Substitutions in an antibody Fv against a Pseudanabaena cinerea nucleotidyltransferase domain

A lysine on the target's first helix sits between opposite charges, with a glutamate from the antibody's heavy chain (VH) pairing with it and an arginine from the light chain (VL) close by. The target is a nucleotidyltransferase domain-containing protein from Pseudanabaena cinerea, possibly one domain of it. Every structure here, and every gain, loss or tie, is computed rather than measured.

Target: MESKVLLQRIKEIVYEIEPTAQIFLYGSRARANARPDSDWDILILVDGVVNPSRRDRLRHQIYEIEWETGEVICSIIRSRQEWNTPRFQQTPFSKSIEKEAILL

Starting Fv: VH: EVQLVESGPALVKPTQTLTLTCSFSGFSLSAPLTGVSWIRQPPGKALEWLALIEVTPSRDYITYSSSLKTRLTISKDTSKSQVVLTMTNMDPVDTATYYCARSDIDVERMAIFIDLWGRGTLVTVSS VL: QPVLTQPPSASGTPGQRVTISCSGSSSDVFPYGASWYQQVPGTAPKLLIYGNNARPSGVPDRFSGSKSATSASLAISGLQSEDEADYYCAAVAGIYTRVWVFGGGTKLTVL

In silico complex, binder last:
């Protein structure tokens, strides 16, 4: 599946159940050094508490895309409030997102 | 052939609401990661971005210029291949050429850009 | 919020190389790359460069772009009389939004 088509599908599915989410592509696909078999690394920021039920509902929708396309999509779902704390903003992961992530 | 064409009134009076239509052909708003923006240019002055719409089957993603947000509404008419901008409470300082434009994303380059512009339509606000 | 600052004018003679700068108000103003637009008087803008240095099909290779920490640059080598136009840089403001910002534009005169 073409990259843009896949990313559009991810954007659509996530926004159906999390209409205020921010969705980012990161990792090798965002850095332009991906192999054809590289994973799709996705960060999803949502408002409020991320409990297991909420996370699992998003991951189920993403699993449906993986099933349809044969692609591997690695998702991280975080609370926007937690993301914006100094503790998280000081992490290497947060810093790499600031430098290389693509908002979808 | 891909194109966008702006249409609307050439003259509006102060306080009136402006409605502009962007009619496009050769592409679909549902194309992956495609957006349509409105940008204006007062005579002899710089380009100013106004609004963006990115369309999906479930919802539209809309972003407005922060300084003009309260006066702007952007929407789509998918059946007519159109994007519509409404701007309330027009003033002579809003006299400008208004452009609609298509934006695109190059994922491999991590780039977002405007790849196609309409020819523009001049709107004069005068009493 | 972000402001992109360009010199209001630039000039050169045919055959010369001219560089137009685009400076941001902070150190990382181009997370999605700078793009450059040429506007011949009386016409709509046209894409010249995107992603800091990429040329779309049909743009001559004498147009090039680059980026440093706080700024982007458009270079025109082998300057020609038809290059006389207004040039705008633009970018999306930050990684958390889809807000666009345009520079003030640079009027290029070919002497």
């Amino acid at each position: 599946m073409e990259s843009k088509v896949l990313l559009q599908r991810i954007k659509e599915i996530v926004y159906e159940i999390e209409p205020t989410a921010q969705i980012f592509l990161y990792g090798s696909r965002a850095r332009a050094n991906a192999r054809p078999d590289s994973d799709w690394d996705i960060l999803i920021l949502v408002d409020g508490v991320v409990n297991p039920s909420r996370r699992d509902r998003l991951r189920h929708q993403i699993y449906e895309i993986e099933w349809e396309t044969g692609e591997v999509i690695c998702s991280i779902i975080r609370s926007r409030q937690e993301w914006n704390t100094p503790r998280f903003q000081q992490t290497p992961f947060s810093k790499s997102i600031e430098k290389e992530a693509i908002l979808l | 052939e891909v194109q966008l064409v702006e249409s609307g009134p050439a003259l509006v009076k102060p306080t009136q609401t402006l409605t502009l239509t962007c009619s496009f052909s050769g592409f679909s708003l549902s194309a992956p990661l495609t957006g349509v923006s409105w940008i204006r240019q007062p005579p002899g002055k710089a380009l100013e971005w106004l609004a963006l719409i990115e369309v999906t089957p479930s919802r539209d993603y809309i972003t407005y210029s922060s300084s003009l947000k309260t006066r702007l509404t952007i929407s789509k008419d998918t059946s007519k291949s159109q994007v519509v901008l409404t701007m309330t409470n027009m003033d002579p300082v809003d006299t400008a050429t208004y452009y609609c434009a298509r934006s695109d994303i190059d994922v491999e380059r991590m780039a977002i850009f405007i790849d196609l512009w309409g020819r523009g339509t001049l709107v004069t606000v005068s009493s | 919020q972000p402001v992109l600052t360009q010199p209001p004018s630039a000039s050169g003679t045919p055959g010369q190389r001219v560089t137009i700068s685009c400076s941001g108000s902070s150190s990382d103003v181009f997370p999605y790359g700078a793009s450059w637009y040429q506007q011949v008087p009386g016409t709509a803008p046209k894409l010249l460069i995107y992603g800091n240095n990429a040329r779309p099909s049909g743009v001559p290779d004498r147009f090039s772009g680059s980026k440093s920490a706080t700024s982007a640059s458009l270079a025109i080598s082998g300057l020609q009389s038809e290059d006389e136009a207004d040039y705008y840089c633009a970018a999306v403001a930050g990684i958390y939004t889809r807000v666009w910002v345009f520079g003030g534009g640079t009027k290029l005169t070919v002497l």

Numbering is sequential along each chain. Antibody residues carry VH or VL, and all others belong to the target. That lysine is Lys11, and its helix, running past Lys4, Gln8, Glu12 and Tyr15, meets the VH loops. VL lies against Phe24, Trp83, Glu98 and the C-terminal tail. Each candidate is compared with the parent sequence, the best design up to that point.

1. The first candidate is VH E54K+T56V+R59Q+D104Y, and it is predicted to bind far more loosely than the parent sequence. No reliable pose emerges. In the parent, VH Glu54 and VH Asp104 form salt bridges with Lys11 and Lys4, while VH Thr56 rests on Glu12 and VH Arg59 on Tyr15 and Pro19. Removing both acids and putting a positive charge near Lys11 is a plausible cause, though the four effects cannot be separated.

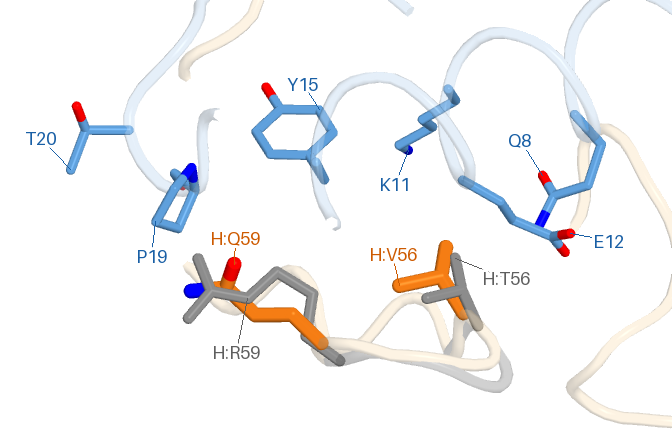
VH T56V and R59Q laid onto the earlier pose near Glu12, Tyr15 and Pro19, with old side chains gray, new ones orange and target residues blue. Dashes in these pictures mark polar contacts in a single prediction; only those that persist from model to model count as bonds in the text.

2. VH P32L, in CDR-H1, is judged worse in predicted binding. The proline lies against Lys4 and Val5. With leucine the pose shifts, and the new residue takes over the Lys4 and Leu7 contacts and the backbone hydrogen bond to Gln8 from VH Leu33. Despite added contacts with Leu104 and in CDR-H2, the original seating, perhaps held by the rigid proline, seems preferable.

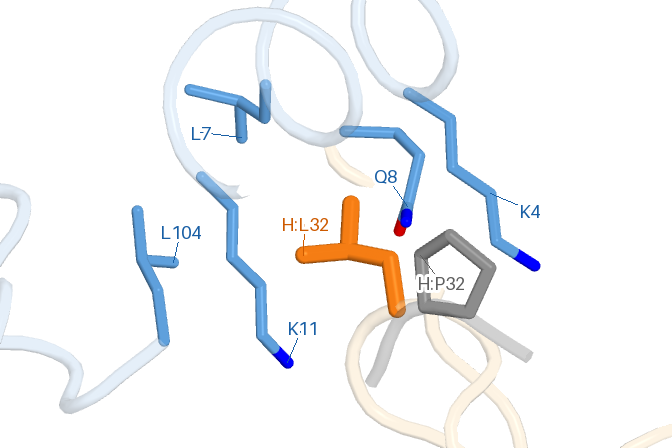
VH P32L near Lys4, Leu7 and Gln8, with the old binder laid onto the new pose.

3. The candidate carrying VL I95V shows essentially no change in predicted affinity. This CDR-L3 isoleucine touches Ile97 and Glu98, whereas valine, one carbon shorter, reaches only Glu98. The Ile97 contact appears to add little, and the parent stays.

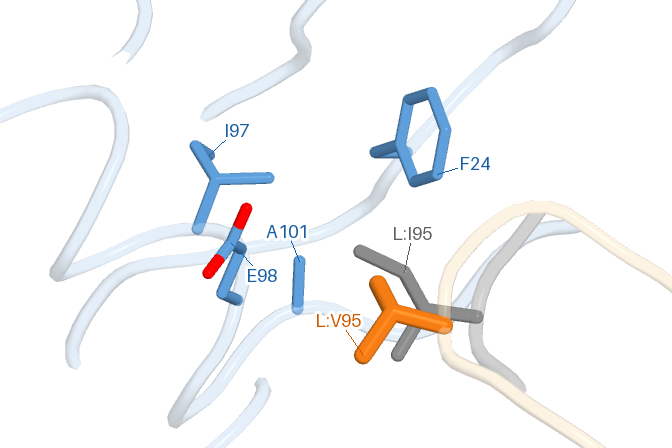
VL I95V beside Ile97 and Glu98.

4. VH P32E+VL Y96W pushes predicted binding steeply downward, leaving no trustworthy pose. In the parent, VL Tyr96 lies on Phe24 and hydrogen-bonds to Trp83 and Glu98, with its backbone bonded to Gln22. Tryptophan is bulkier and lacks the hydroxyl, but the loss of the VH proline from Lys4 and Val5 could also be responsible.

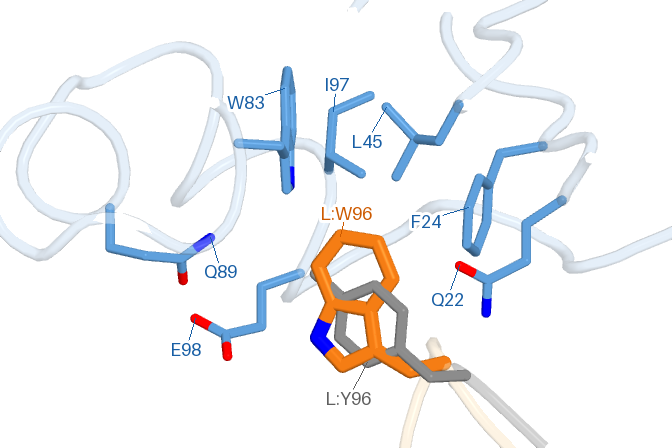
VL Y96W among Gln22, Phe24, Trp83 and Glu98.

5. VH D104L+VL Y32W greatly weakens the modelled association, and the pose is again undetermined. Leucine cannot replace the CDR-H3 salt bridge to Lys4. In CDR-L1, VL Tyr32 touches Ile102 and hydrogen-bonds to the backbone of Ala101 and Leu103, which an indole may be unable to reproduce. Either substitution could account for the drop.

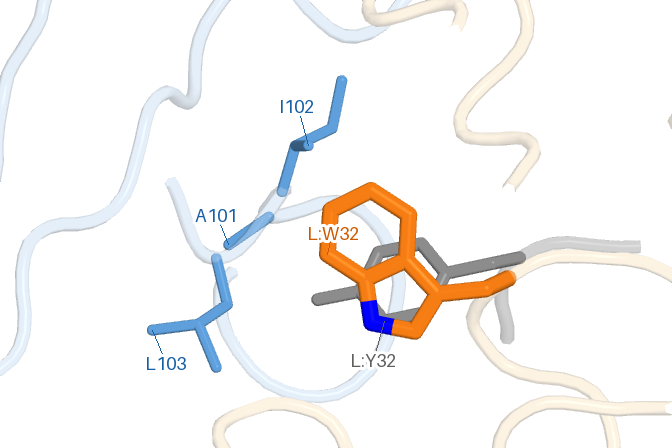
VL Y32W laid onto the earlier pose beside Ala101, Ile102 and Leu103.

6. Next comes VH T56I, expected to bind about as tightly as the parent. The CDR-H2 threonine contacts Glu12, and isoleucine extends this to Lys11 and Tyr15. Extra hydrophobic surface apparently buys little on this largely polar face of the helix, so threonine stays.

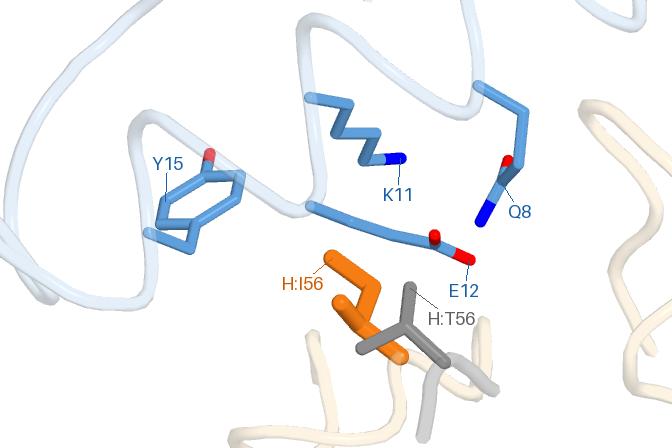
VH T56I near Lys11, Glu12 and Tyr15.

7. For VH S58T+VL Y32K, the computed binding is better. VH Ser58 lies on Glu16, while the threonine only grazes Glu12 and Glu16. The VL lysine trades tyrosine's contacts with the tail for a hydrogen bond to the Glu98 backbone. In CDR-H3, VH Val107 gains Ser3 and Trp40, and VH Met110 leaves Glu100 and Ala101. A flexible amine may suit the carbonyls and acidic residues around Glu98, but neither substitution is tested alone. Both enter the parent sequence.

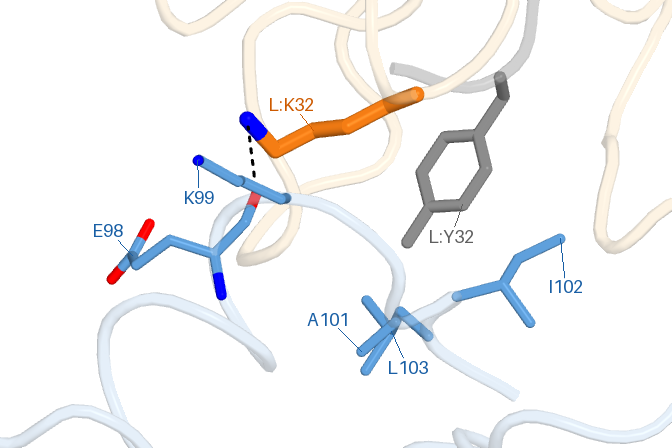
VL Y32K near Glu98, Ala101, Ile102 and Leu103.

8. With VH P57A, the Fv gains predicted affinity. Alanine keeps proline's contact with Glu12 and adds a hydrogen bond to it through its own backbone, presumably using the amide hydrogen that proline lacks. VH Thr58 also bonds to the Glu12 backbone. These gains seem to outweigh lost contacts with Gln8 and Lys11 and a lost backbone bond to Lys4. The alanine is carried forward.

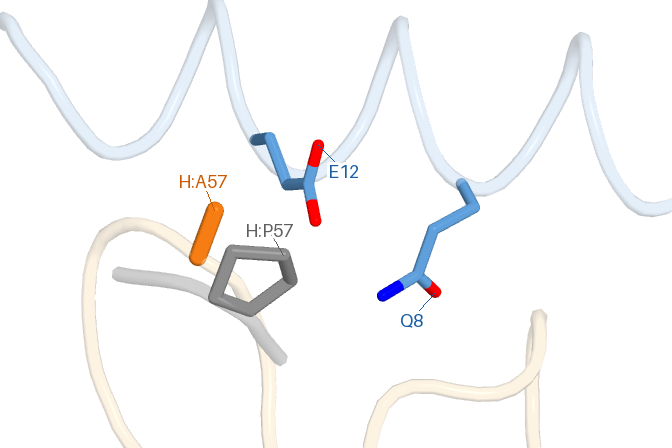
VH P57A beside Gln8 and Glu12.

9. VH T56G moves predicted binding neither up nor down. Threonine now touches Lys11 and Glu12, whereas glycine just brushes Gln8 and Glu12. VH Thr58 loses its bond to Glu12, and VH Tyr61 regains Lys11. With both isoleucine and glycine tolerated, this side chain seems to matter little. The parent is retained.

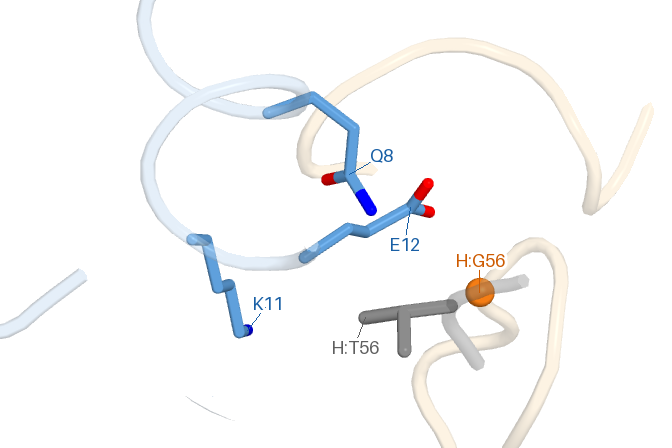
VH T56G near Gln8, Lys11 and Glu12.

10. VH L33F leaves the modelled association about where it was. Leucine covers Lys4 and Leu7 and bonds to Gln8 through its backbone. Phenylalanine loses that bond but spreads onto Gln8, Lys11 and Leu104, while neighboring contacts rearrange. The exchange looks even, and leucine stays.

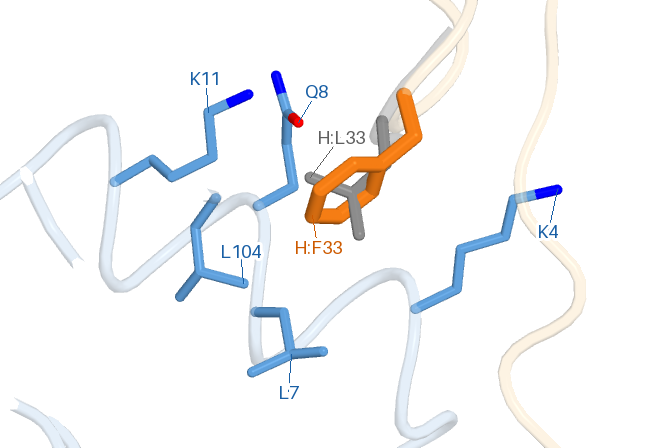
VH L33F among Lys4, Leu7, Gln8, Lys11 and Leu104.

11. The candidate with VH M110L is predicted to be as tight a binder as its parent. Methionine sits against Leu25, Ala30 and Ile102, and leucine keeps Leu25 and Ile102 while swapping Ala30 for Glu100. Either aliphatic side chain seems to serve this hydrophobic patch, and methionine remains.

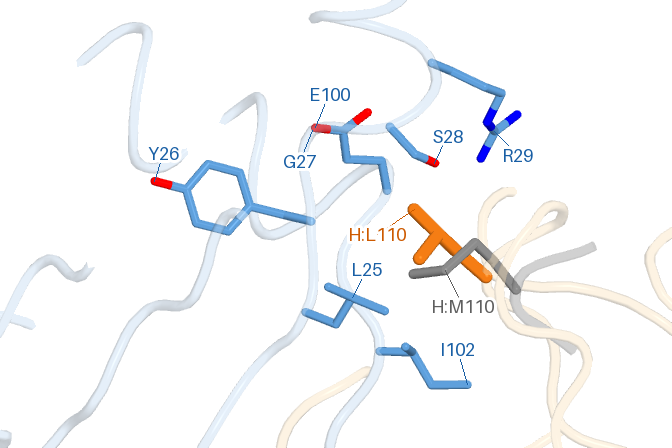
VH M110L near Leu25, Glu100 and Ile102.

12. VH L33F+T56G+R59G+E108D is judged worse in computed binding. The phenylalanine again lacks the Gln8 bond, neither glycine holds a lasting contact, and either acid at VH 108 only skims Ala32. Gone are VH Arg59's contacts with Tyr15 and Pro19, its bond to the Pro19 backbone, and both CDR-H2 hydrogen bonds to Glu12. Since VH L33F and T56G are each neutral alone, I suspect the missing arginine or an overly flexible loop with two new glycines.

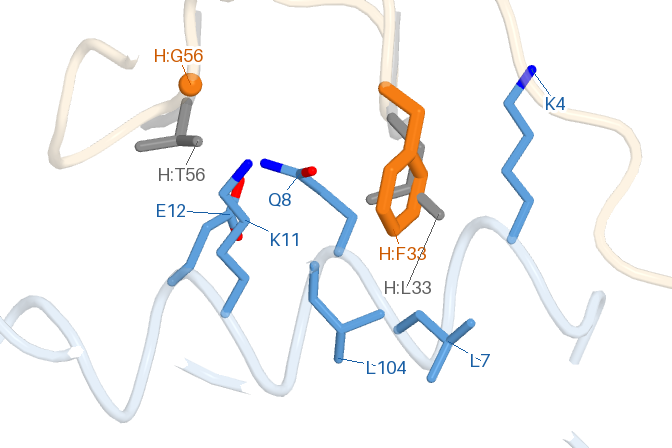
VH L33F and T56G near Lys4, Leu7, Gln8, Lys11 and Glu12.

13. The Fv carrying VH M110Q+VL Y96F shows a loss of predicted affinity. Glutamine hydrogen-bonds to the backbone of Ala30 and Glu100 but abandons Leu25 and Ile102. Phenylalanine keeps Phe24, Trp83 and the Gln22 backbone bond and adds Leu45, yet without a hydroxyl it forfeits the hydrogen bonds to Trp83 and Glu98. Both exchanges could be costly, and their shares are unknown.

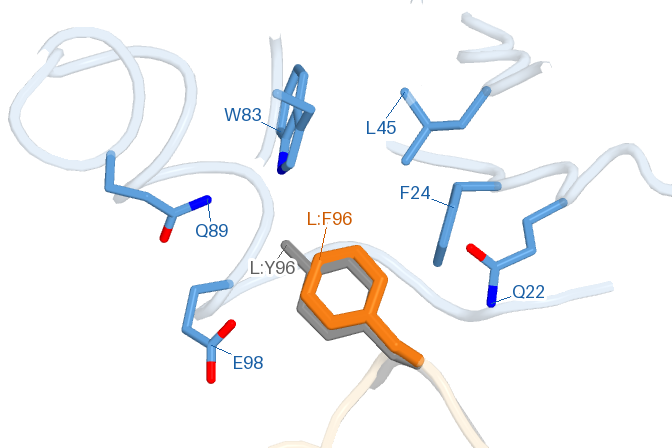
VL Y96F among Phe24, Leu45, Trp83 and Glu98.

14. VH T56G+I112W+VL V29S+A54V pushes predicted binding upward. In CDR-H3, VH Ile112 hardly reaches Ile102, whereas tryptophan lies on Ile102 and Leu104 and hydrogen-bonds to the Leu103 backbone. The glycine again sheds threonine's packing and is neutral alone, and neither VL position makes a stable target contact before or after. The indole, offering both a broad nonpolar face and a donor, is the likeliest source of the gain, though it is not isolated. All four are carried forward.

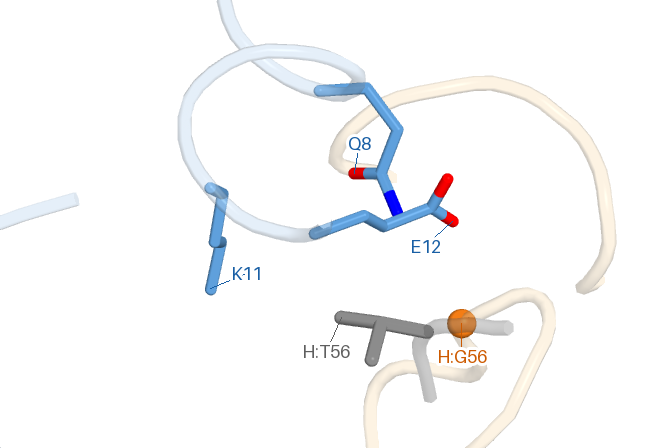
VH T56G beside Gln8, Lys11 and Glu12.

15. VL R98M, in CDR-L3, weakens the modelled association. Methionine removes the positive charge near Lys11 and keeps the Leu103 contact, so the local chemistry does not explain the result. The cost may be indirect, since VH Met110 loses Leu7 and Trp40, and VH Trp112 loses Ile102. Arginine stays.

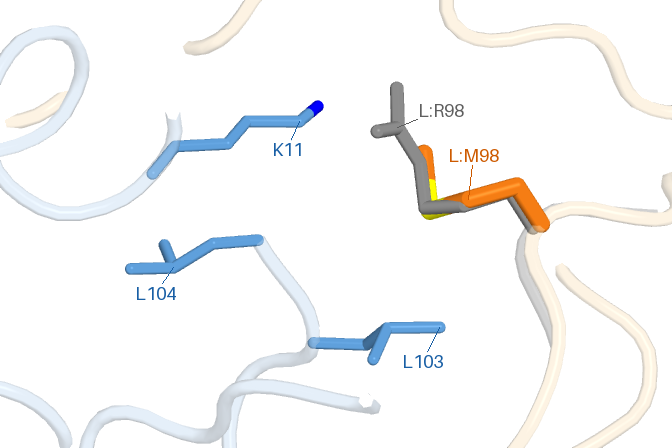
VL R98M near Lys11, Leu103 and Leu104.

16. Here the candidate is VH P32R+R59N+D104E+VL Y96G, predicted to be a far looser binder, with no dependable pose. It replaces the proline beside Lys4 with a like charge, shortens the side chain lying on Pro19, lengthens the acid paired with Lys4, and deletes the ring between Phe24, Trp83 and Glu98. No single substitution can be blamed.

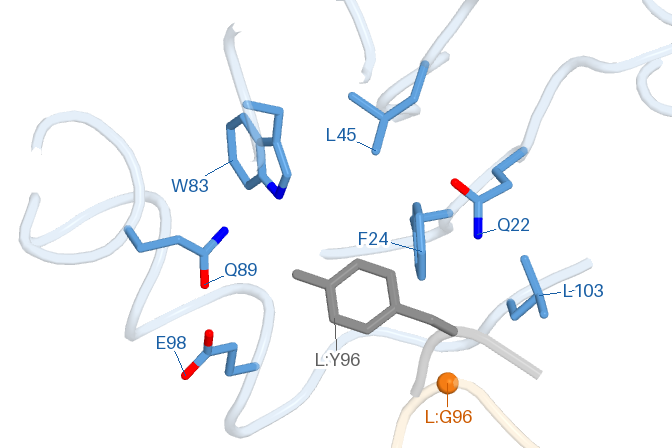
VL Y96G near Gln22, Phe24, Trp83 and Glu98.

The best design overall is candidate 14, carrying VH T56G+P57A+S58T+I112W and VL V29S+Y32K+A54V. It is predicted to bind far better than the starting Fv, with a confidently modelled interface.

Final Fv: VH: EVQLVESGPALVKPTQTLTLTCSFSGFSLSAPLTGVSWIRQPPGKALEWLALIEVGATRDYITYSSSLKTRLTISKDTSKSQVVLTMTNMDPVDTATYYCARSDIDVERMAWFIDLWGRGTLVTVSS VL: QPVLTQPPSASGTPGQRVTISCSGSSSDSFPKGASWYQQVPGTAPKLLIYGNNVRPSGVPDRFSGSKSATSASLAISGLQSEDEADYYCAAVAGIYTRVWVFGGGTKLTVL

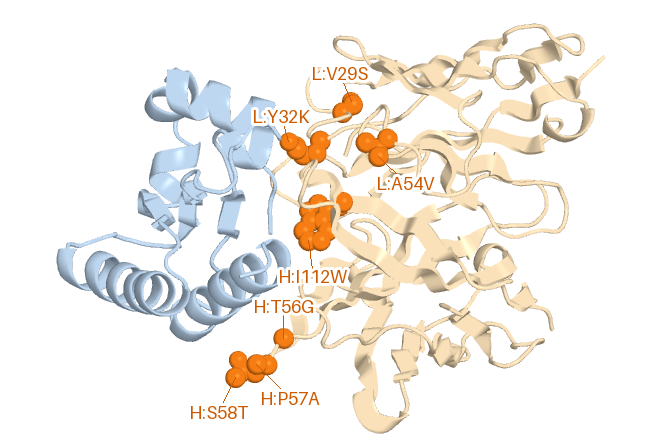
The final complex, with the target pale blue, the binder pale orange and side chains that differ from the start as orange spheres.

Along the target's first helix, the predictions favor acids at VH 54 and VH 104 for Lys11 and Lys4, proline at VH 32 beside a hydrophobic VH 33, and a free backbone amide at VH 57 for Glu12. VH 56 tolerates very different sizes, and VH Arg59 seems worth keeping on Pro19. Around the tail, they favor methionine or leucine at VH 110, tryptophan at VH 112 over Ile102 and Leu104, and lysine at VL 32, which ends up bonded to the Ala30 and Glu100 backbone. VL 96 appears to need tyrosine, with a ring for Phe24 and a hydroxyl for Trp83 and Glu98.

The models argue against leucine at VH 32 and against trading VL Arg98 for methionine, despite the nearby Lys11. They also discourage disturbing the salt bridges, replacing VL Tyr96 or making VH 110 polar, although that evidence, like the support for VH Arg59, VH Trp112 and VL Lys32, comes only from combined substitutions.